A minibinder against the ribosomal silencing factor RsfS

The target is RsfS from Actinomycetota, a protein that keeps the two ribosomal subunits from joining. The site spans the face of a beta sheet, the loops beside it and a neighboring helical stretch.

Target sequence: MTATESSLSLVRAAAKAASEKLAEDIVALDVSDQLAITDIFLIASASSERQVNAIVDGIEEELLQRDLRPVRREGRSEGRWVLLDYVEVVVHVQHEEDRVFYALDRLWKDCPVVDLQLDS

Starting sequence of the 90-residue binder: NSYEEPEKMTDEDIQKKVNLQIEIVKEAKEIVEKAKAEGDKLLLAALYGKLEIIRRNLNKMLKRATDKKLKKEIRELIKAVEEVMELIQQ

A model of the two together, with the target as the first chain:
Amino acid sequence: MTATESSLSLVRAAAKAASEKLAEDIVALDVSDQLAITDIFLIASASSERQVNAIVDGIEEELLQRDLRPVRREGRSEGRWVLLDYVEVVVHVQHEEDRVFYALDRLWKDCPVVDLQLDS
Amino acid sequence: NSYEEPEKMTDEDIQKKVNLQIEIVKEAKEIVEKAKAEGDKLLLAALYGKLEIIRRNLNKMLKRATDKKLKKEIRELIKAVEEVMELIQQ
């Protein structure tokens, strides 16, 4: 099973917004073989809590231009790890010290990597 | 009115996903226990968020499954996820 065209378009827009905010280590994992309604996990990191929040704001602003709002947001007040839940795509923005977090990325690390097309 | 068919998950597809999620939830529980022992509050918060995603997806699988044994298995897995989430909050 593979991510839908809708999911791919969404995650690429989010990834481009994150890249424009200078997010680091942007990666997307196709989790559609694992999950029923979620196709892609997008993960990005930043070097400071302020930058985490700037990346989150950039992603939300970009997707709002497409009339997309997250159904759930978590972790924002802490600035170390923020979750934006767009249902088919779930975005995680985290402080770089926590990016190697432990088994979280490793739980899904064997999933196919999505081509985010950021070189344009 | 798109010609794109939404993929309709069969019980066979759901069973494959459930089998994978059983291993993920089992591993997540071990990570939670270690993170609690180490006082790693950020990892615990991140795990909680991911477990919420897993639970929502399992609920959708439960609604779509037709086989009685499979439904029971999914319900048990949802309960296991919720137990790990409660462990995080202790």

All structures and changes in binding described here come from computation, not measurement. Each mutant is made from the working design, the best design so far, and compared with it.

Relative to the starting design, K50D is predicted to strongly favor complex formation. Lys50, on binder helix 3, lies against target Phe41, His92, Leu104 and Trp108. Aspartate keeps the Phe41 contact and hydrogen-bonds to His92 and Trp108, so the gain probably comes from replacing a poorly paired charge with one that suits these ring nitrogens. Binder Glu38 also gains a salt bridge to target Arg99. K50D enters the working design.

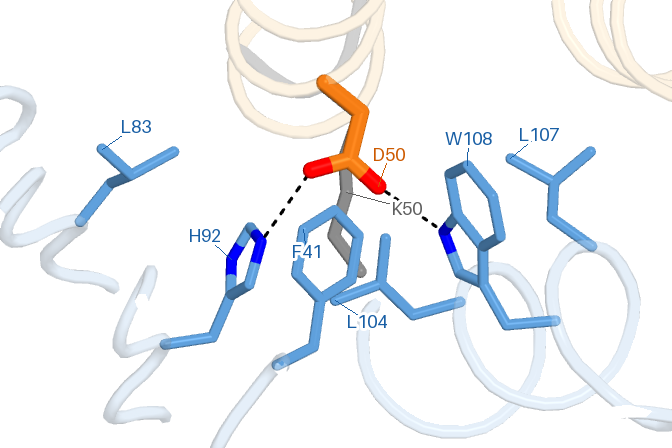
K50D near Phe41, His92 and Trp108, with the old side chain gray, the new one orange and target residues blue. Each close-up shows one of several predicted models, with close polar atoms joined by dashes; the text counts only contacts that most of the models share.

With K17Q and K60N, the binder is predicted to bind worse than the working design. Lys17, on binder helix 2, hydrogen-bonds to the target backbone at Ser32 and Leu35, whereas glutamine bonds at Ser32 and Ala36. Position 60 touches target Ile37 either way. A charged amine may suit the loop's carbonyls better, though the two effects cannot be separated. Neither substitution is kept.

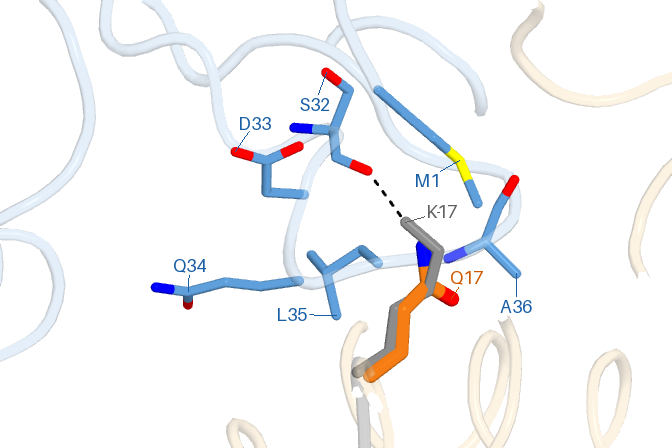
K17Q beside target Met1 and Ser32 through Ala36.

According to the structural model, N57V greatly decreases binding. Asn57, on binder helix 3, hydrogen-bonds to the backbone of target Ala36, Ile37 and Thr38, and to the Thr38 side chain. Valine merely rests against target Leu35 and Ala36, which likely leaves the loop's polar groups without a partner. Asn57 stays.

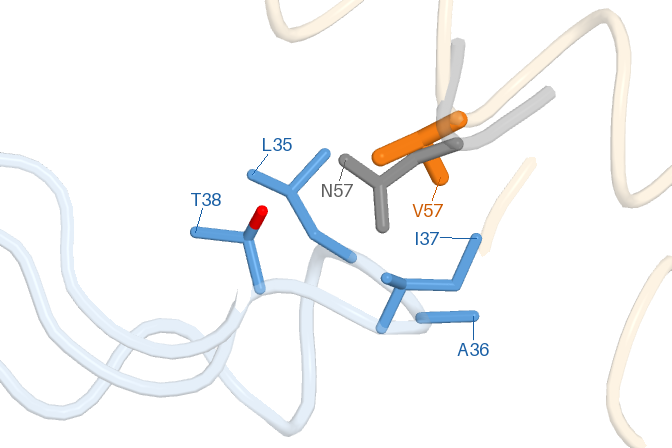
N57V beside target Leu35, Ala36, Ile37 and Thr38.

For Q21D, A46E and R56Y together, the predicted verdict is a loss. Binder position 21 gives up its hydrogen bond to target Gln34, and position 56 its salt bridge to target Asp85. Binder Glu46 gains a hydrogen bond to target Gln94 but loses alanine's contact with target Val100. Any of these could contribute, and all three substitutions are dropped.

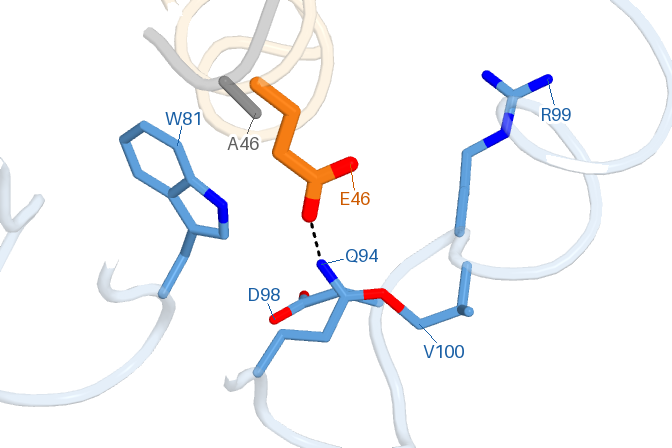
A46E near target Trp81, Gln94 and Val100.

The mutant carrying Q21L and L43V outperforms the working design in the prediction. Binder Leu21 trades the hydrogen bond to target Gln34 for packing against Gln34 and Leu35. On helix 3, Val43 keeps target Val100 and Ala103 and adds Arg99. Better nonpolar fit is a plausible cause, although neither substitution is tested alone. Both are carried forward.

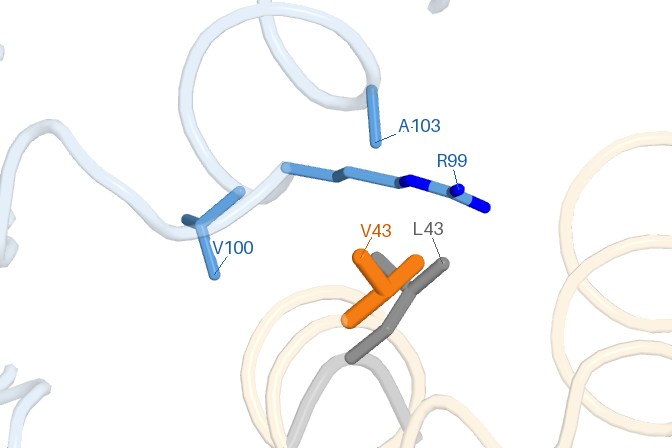
L43V beside target Arg99, Val100 and Ala103.

In the mutant with E27L and R64M, the binder's modelled hold on the target is about unchanged. Position 27, on helix 2, loses its salt bridge to target Arg106 but now touches both Arg106 and Leu107, perhaps an even trade. Binder Met64 only grazes target Ala36, where arginine has no lasting contact. Neither is adopted.

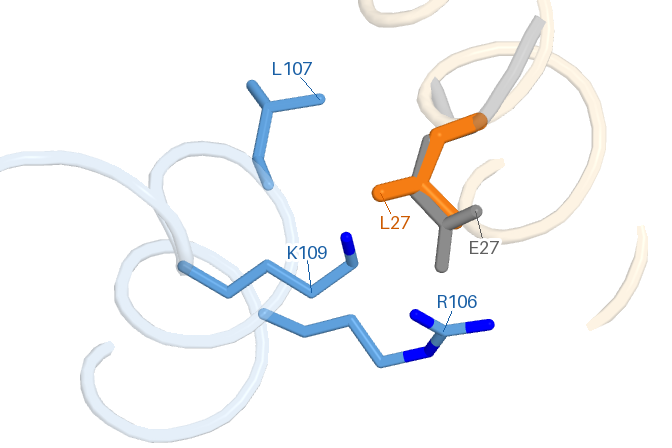
E27L near target Arg106, Leu107 and Lys109.

Relative to the working design, I53M with N57L is predicted to strongly disfavor complex formation. Binder Ile53 normally sits against target Thr38, Phe41 and Val90, one helical turn from Asn57. The mutant cannot be placed reliably on the target, so its contacts are unknown. Losing the asparagine's hydrogen bonds would fit the N57V result, but methionine may also contribute. Both are discarded.

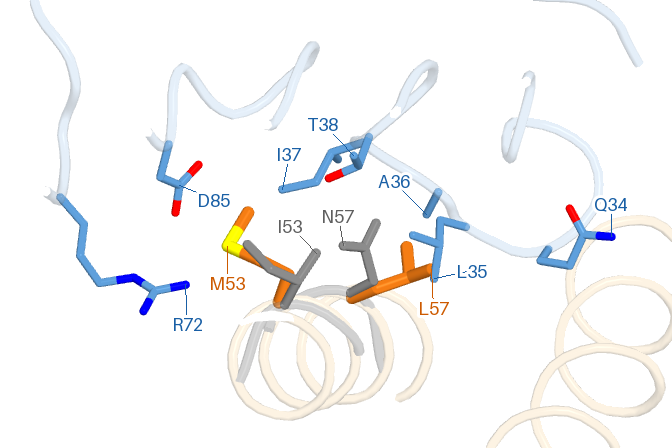
I53M and N57L laid onto the working design's pose, near target Gln34 through Thr38, Arg72 and Asp85.

With E27Q and V43I, the binder is expected to bind about as well as the working design. Gln27 replaces the salt bridge to target Arg106 with a hydrogen bond and also touches target Leu107. Binder Ile43 meets the same target residues as valine. Both positions appear to accept conservative changes, and the working design stands.

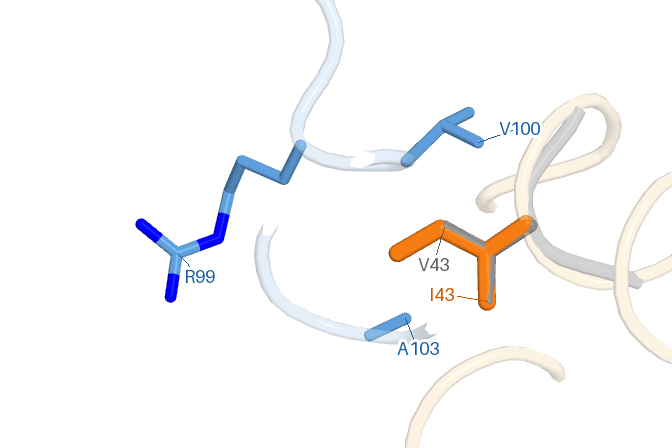
V43I beside target Arg99, Val100 and Ala103.

In the structural model, R56W with K60F leaves binding essentially unaffected. On binder helix 3, Trp56 loses the salt bridge to target Asp85 and reaches target Val71, while Phe60 covers target Ala36 as well as Ile37. The added packing may offset the lost charge pair. Neither aromatic is kept.

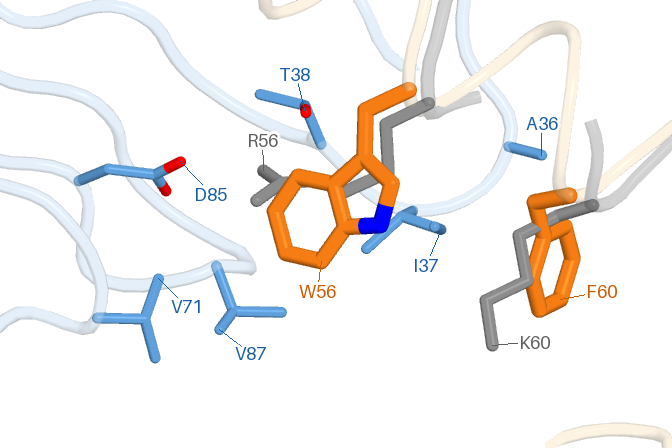
R56W and K60F near target Ala36, Ile37, Val71 and Asp85.

For L42M, I53K and R56N, the computed verdict is a large loss. Binder Met42 keeps leucine's contacts with target Arg80 and Asp98, while Asn56 loses touch with the target. Binder Lys53 takes over the salt bridge to target Asp85 and makes new hydrogen bonds, but leaves target Phe41. A charge in this largely nonpolar spot may cost more than those bonds repay, though I53K is not isolated. The set is rejected.

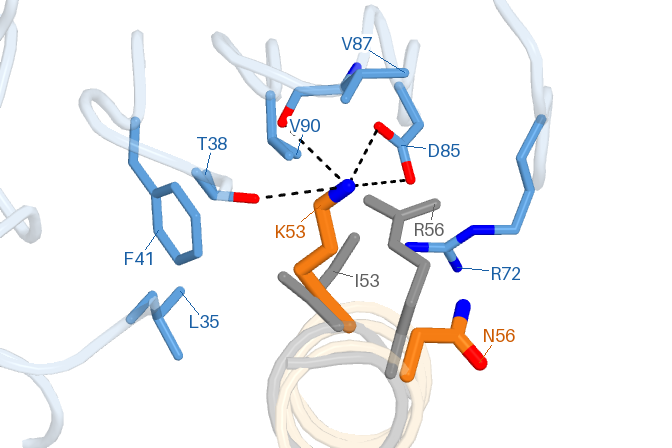
I53K and R56N near target Thr38, Phe41, Asp85 and Val90.

The I31L mutant is predicted to perform like the working design. Both isomers lie against target Arg106 and Leu107 from binder helix 2, suggesting that side-chain branching matters little here. Ile31 stays.

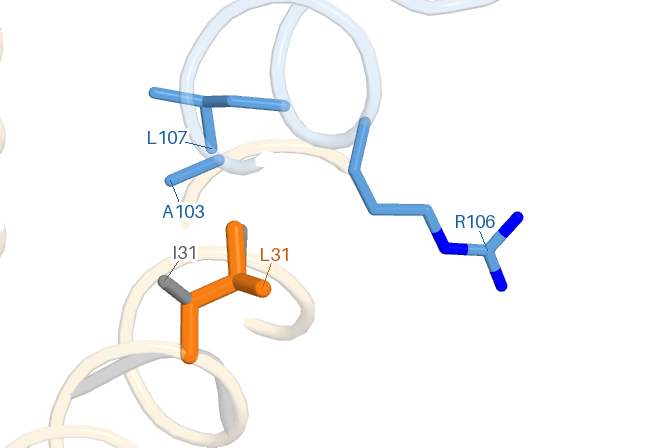
I31L beside target Ala103, Arg106 and Leu107.

In the mutant with P6L, K34E and K60A, the binder's predicted hold on the target is stronger. Leu6 on helix 1 and Glu34 on helix 2 replace residues with no lasting target contact: the leucine meets target Ile37, and the glutamate pairs with target Arg106. Binder Ala60 still touches Ile37, and binder Ser2 and Glu5 join the interface. New packing and charge pairing may both help. All three substitutions enter the working design.

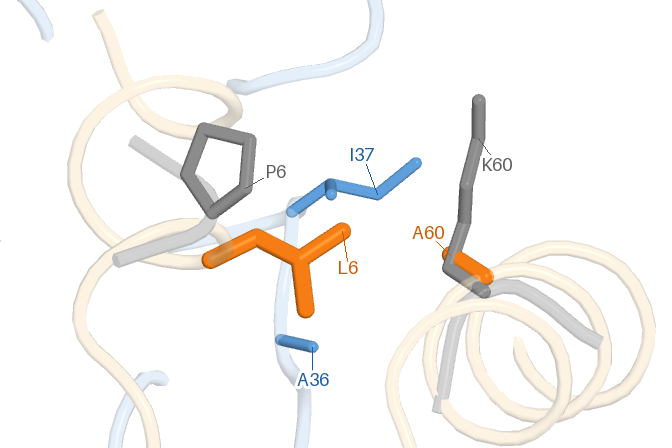
K60A and P6L beside target Ala36 and Ile37.

Relative to the working design, the combination of E34K, D50M and N57E is predicted to disfavor complex formation. Binder Lys34 gives up the salt bridge to target Arg106. Met50 packs more widely than aspartate but lacks its hydrogen bonds to target His92 and Trp108. Binder Glu57 keeps the loop hydrogen bonds in the model, although a carboxylate cannot donate as an amide does. The loss cannot be assigned to one change, and none is kept.

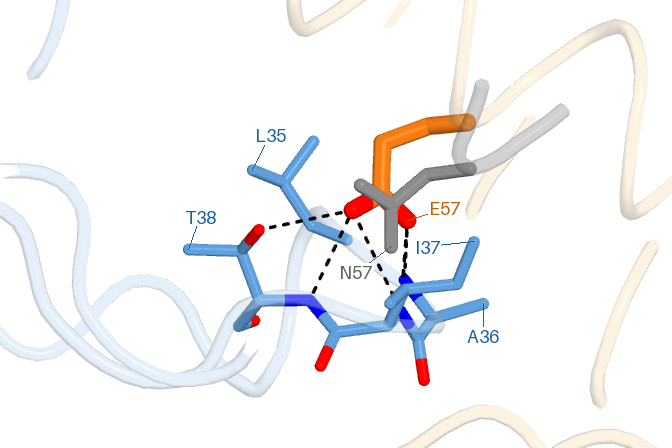
N57E beside target Leu35 through Thr38.

With I31D and V43D, the binder is expected to bind worse than the working design. Asp31 forms a salt bridge with target Arg106 but loses the packing on target Leu107. Asp43 only brushes target Arg99, Val100 and Ala103, which valine covers. This helical stretch seems to need nonpolar contact despite its arginines. Both substitutions are dropped.

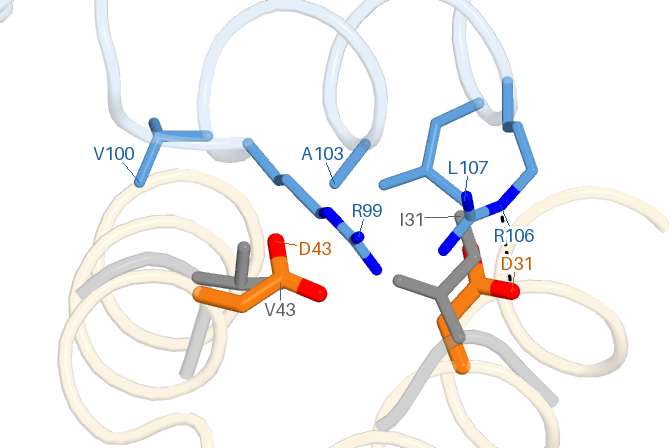
V43D and I31D near target Arg99, Val100, Ala103, Arg106 and Leu107.

According to the structural model, Y3N, D50E and R56L together decrease binding. Binder position 3 loses contact with target Ile37, and position 56 loses its salt bridge to target Asp85 and most of its packing. Binder Glu50 still hydrogen-bonds to target His92 and Trp108, so the cost may lie in its extra length or at the other two positions. The working design is retained.

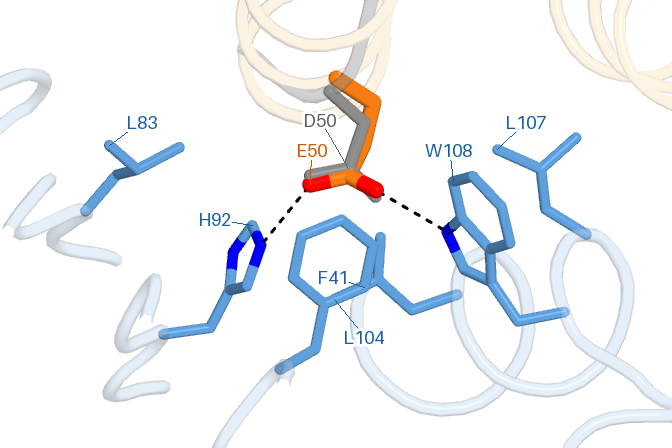
D50E near target Phe41, His92, Leu104 and Trp108.

For E12R, the predicted verdict is neutral. Neither side chain at this helix 2 position makes lasting contact with the target, which probably explains why reversing the charge matters so little. Glu12 stays.

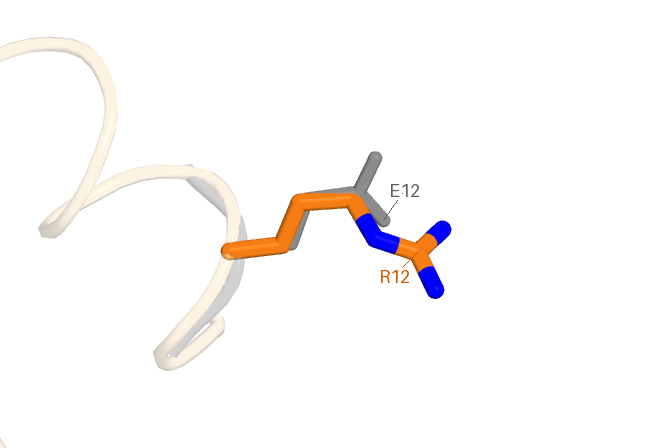
E12R, with no target residue close enough to be drawn.

The mutant with L20K and V84I performs like the working design in the prediction. On binder helix 2, Lys20 swaps packing on target Asp33 for a salt bridge to it and still touches target Gln34. An exposed charge pair may be worth no more than the packing it replaces. Position 84, on helix 4, stays out of the interface. Neither is adopted.

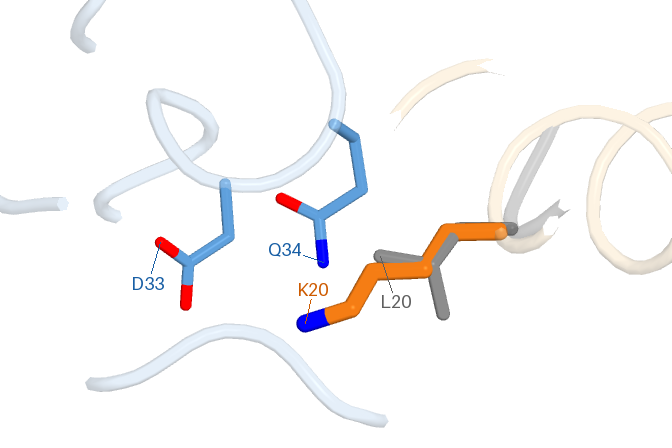
L20K beside target Asp33 and Gln34.

In the mutant with M9Y and G49R, the binder's computed hold on the target is about the same. Tyr9, in a binder loop, touches target Met1 and Ala36 as methionine does. On helix 3, Arg49 pairs with target Glu74 and lies against target Trp81 and Leu83. However, it loses glycine's backbone hydrogen bond to target Arg72 and brings a like charge near that residue, so the effects may cancel. Neither is kept.

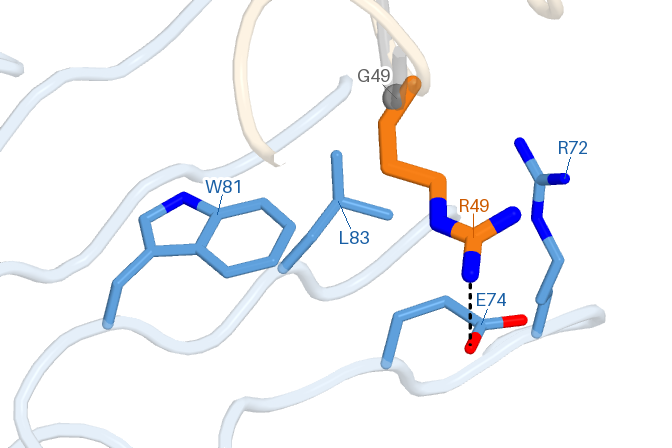
G49R near target Arg72, Glu74, Trp81 and Leu83.

The best design overall carries P6L, Q21L, K34E, L43V, K50D and K60A. It is predicted to bind far better than the start, and its interface is modelled with confidence.

Final sequence: NSYEELEKMTDEDIQKKVNLLIEIVKEAKEIVEEAKAEGDKLVLAALYGDLEIIRRNLNAMLKRATDKKLKKEIRELIKAVEEVMELIQQ

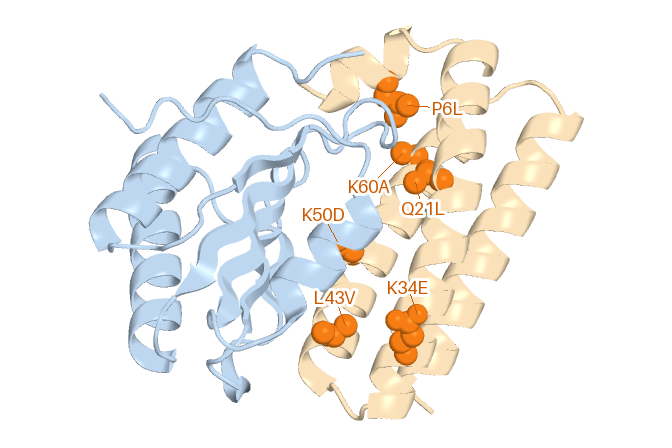
The final complex, with the target pale blue, the binder pale orange and side chains that differ from the start as orange spheres.

The predictions favor a binder with two polar anchors on helix 3, each supported by a single substitution with a large effect. Aspartate at position 50 accepts hydrogen bonds from target His92 and Trp108, and asparagine at 57 pairs with the target loop from Ala36 to Thr38.

Evidence for the other positions comes from combined substitutions and is less certain. It favors aliphatic side chains at binder position 53 against target Phe41 and Val90, at 31 and 43 against the target's helical stretch, and at 6 and 21 against the target loop from Gln34 to Ile37. It also favors lysine at 17 for that loop's backbone and glutamate at 34 for target Arg106. Arginine at 56 pairs with target Asp85, though tryptophan appears tolerated, and alanine suffices at 60. Binder positions 9, 12, 20, 27, 49, 64 and 84 accept the substitutions tried with little net change.

The predictions argue most clearly against lysine at binder position 50 and a nonpolar side chain at 57. More tentatively, they argue against lysine at 53 and aspartates at 31 and 43, even where a new salt bridge forms.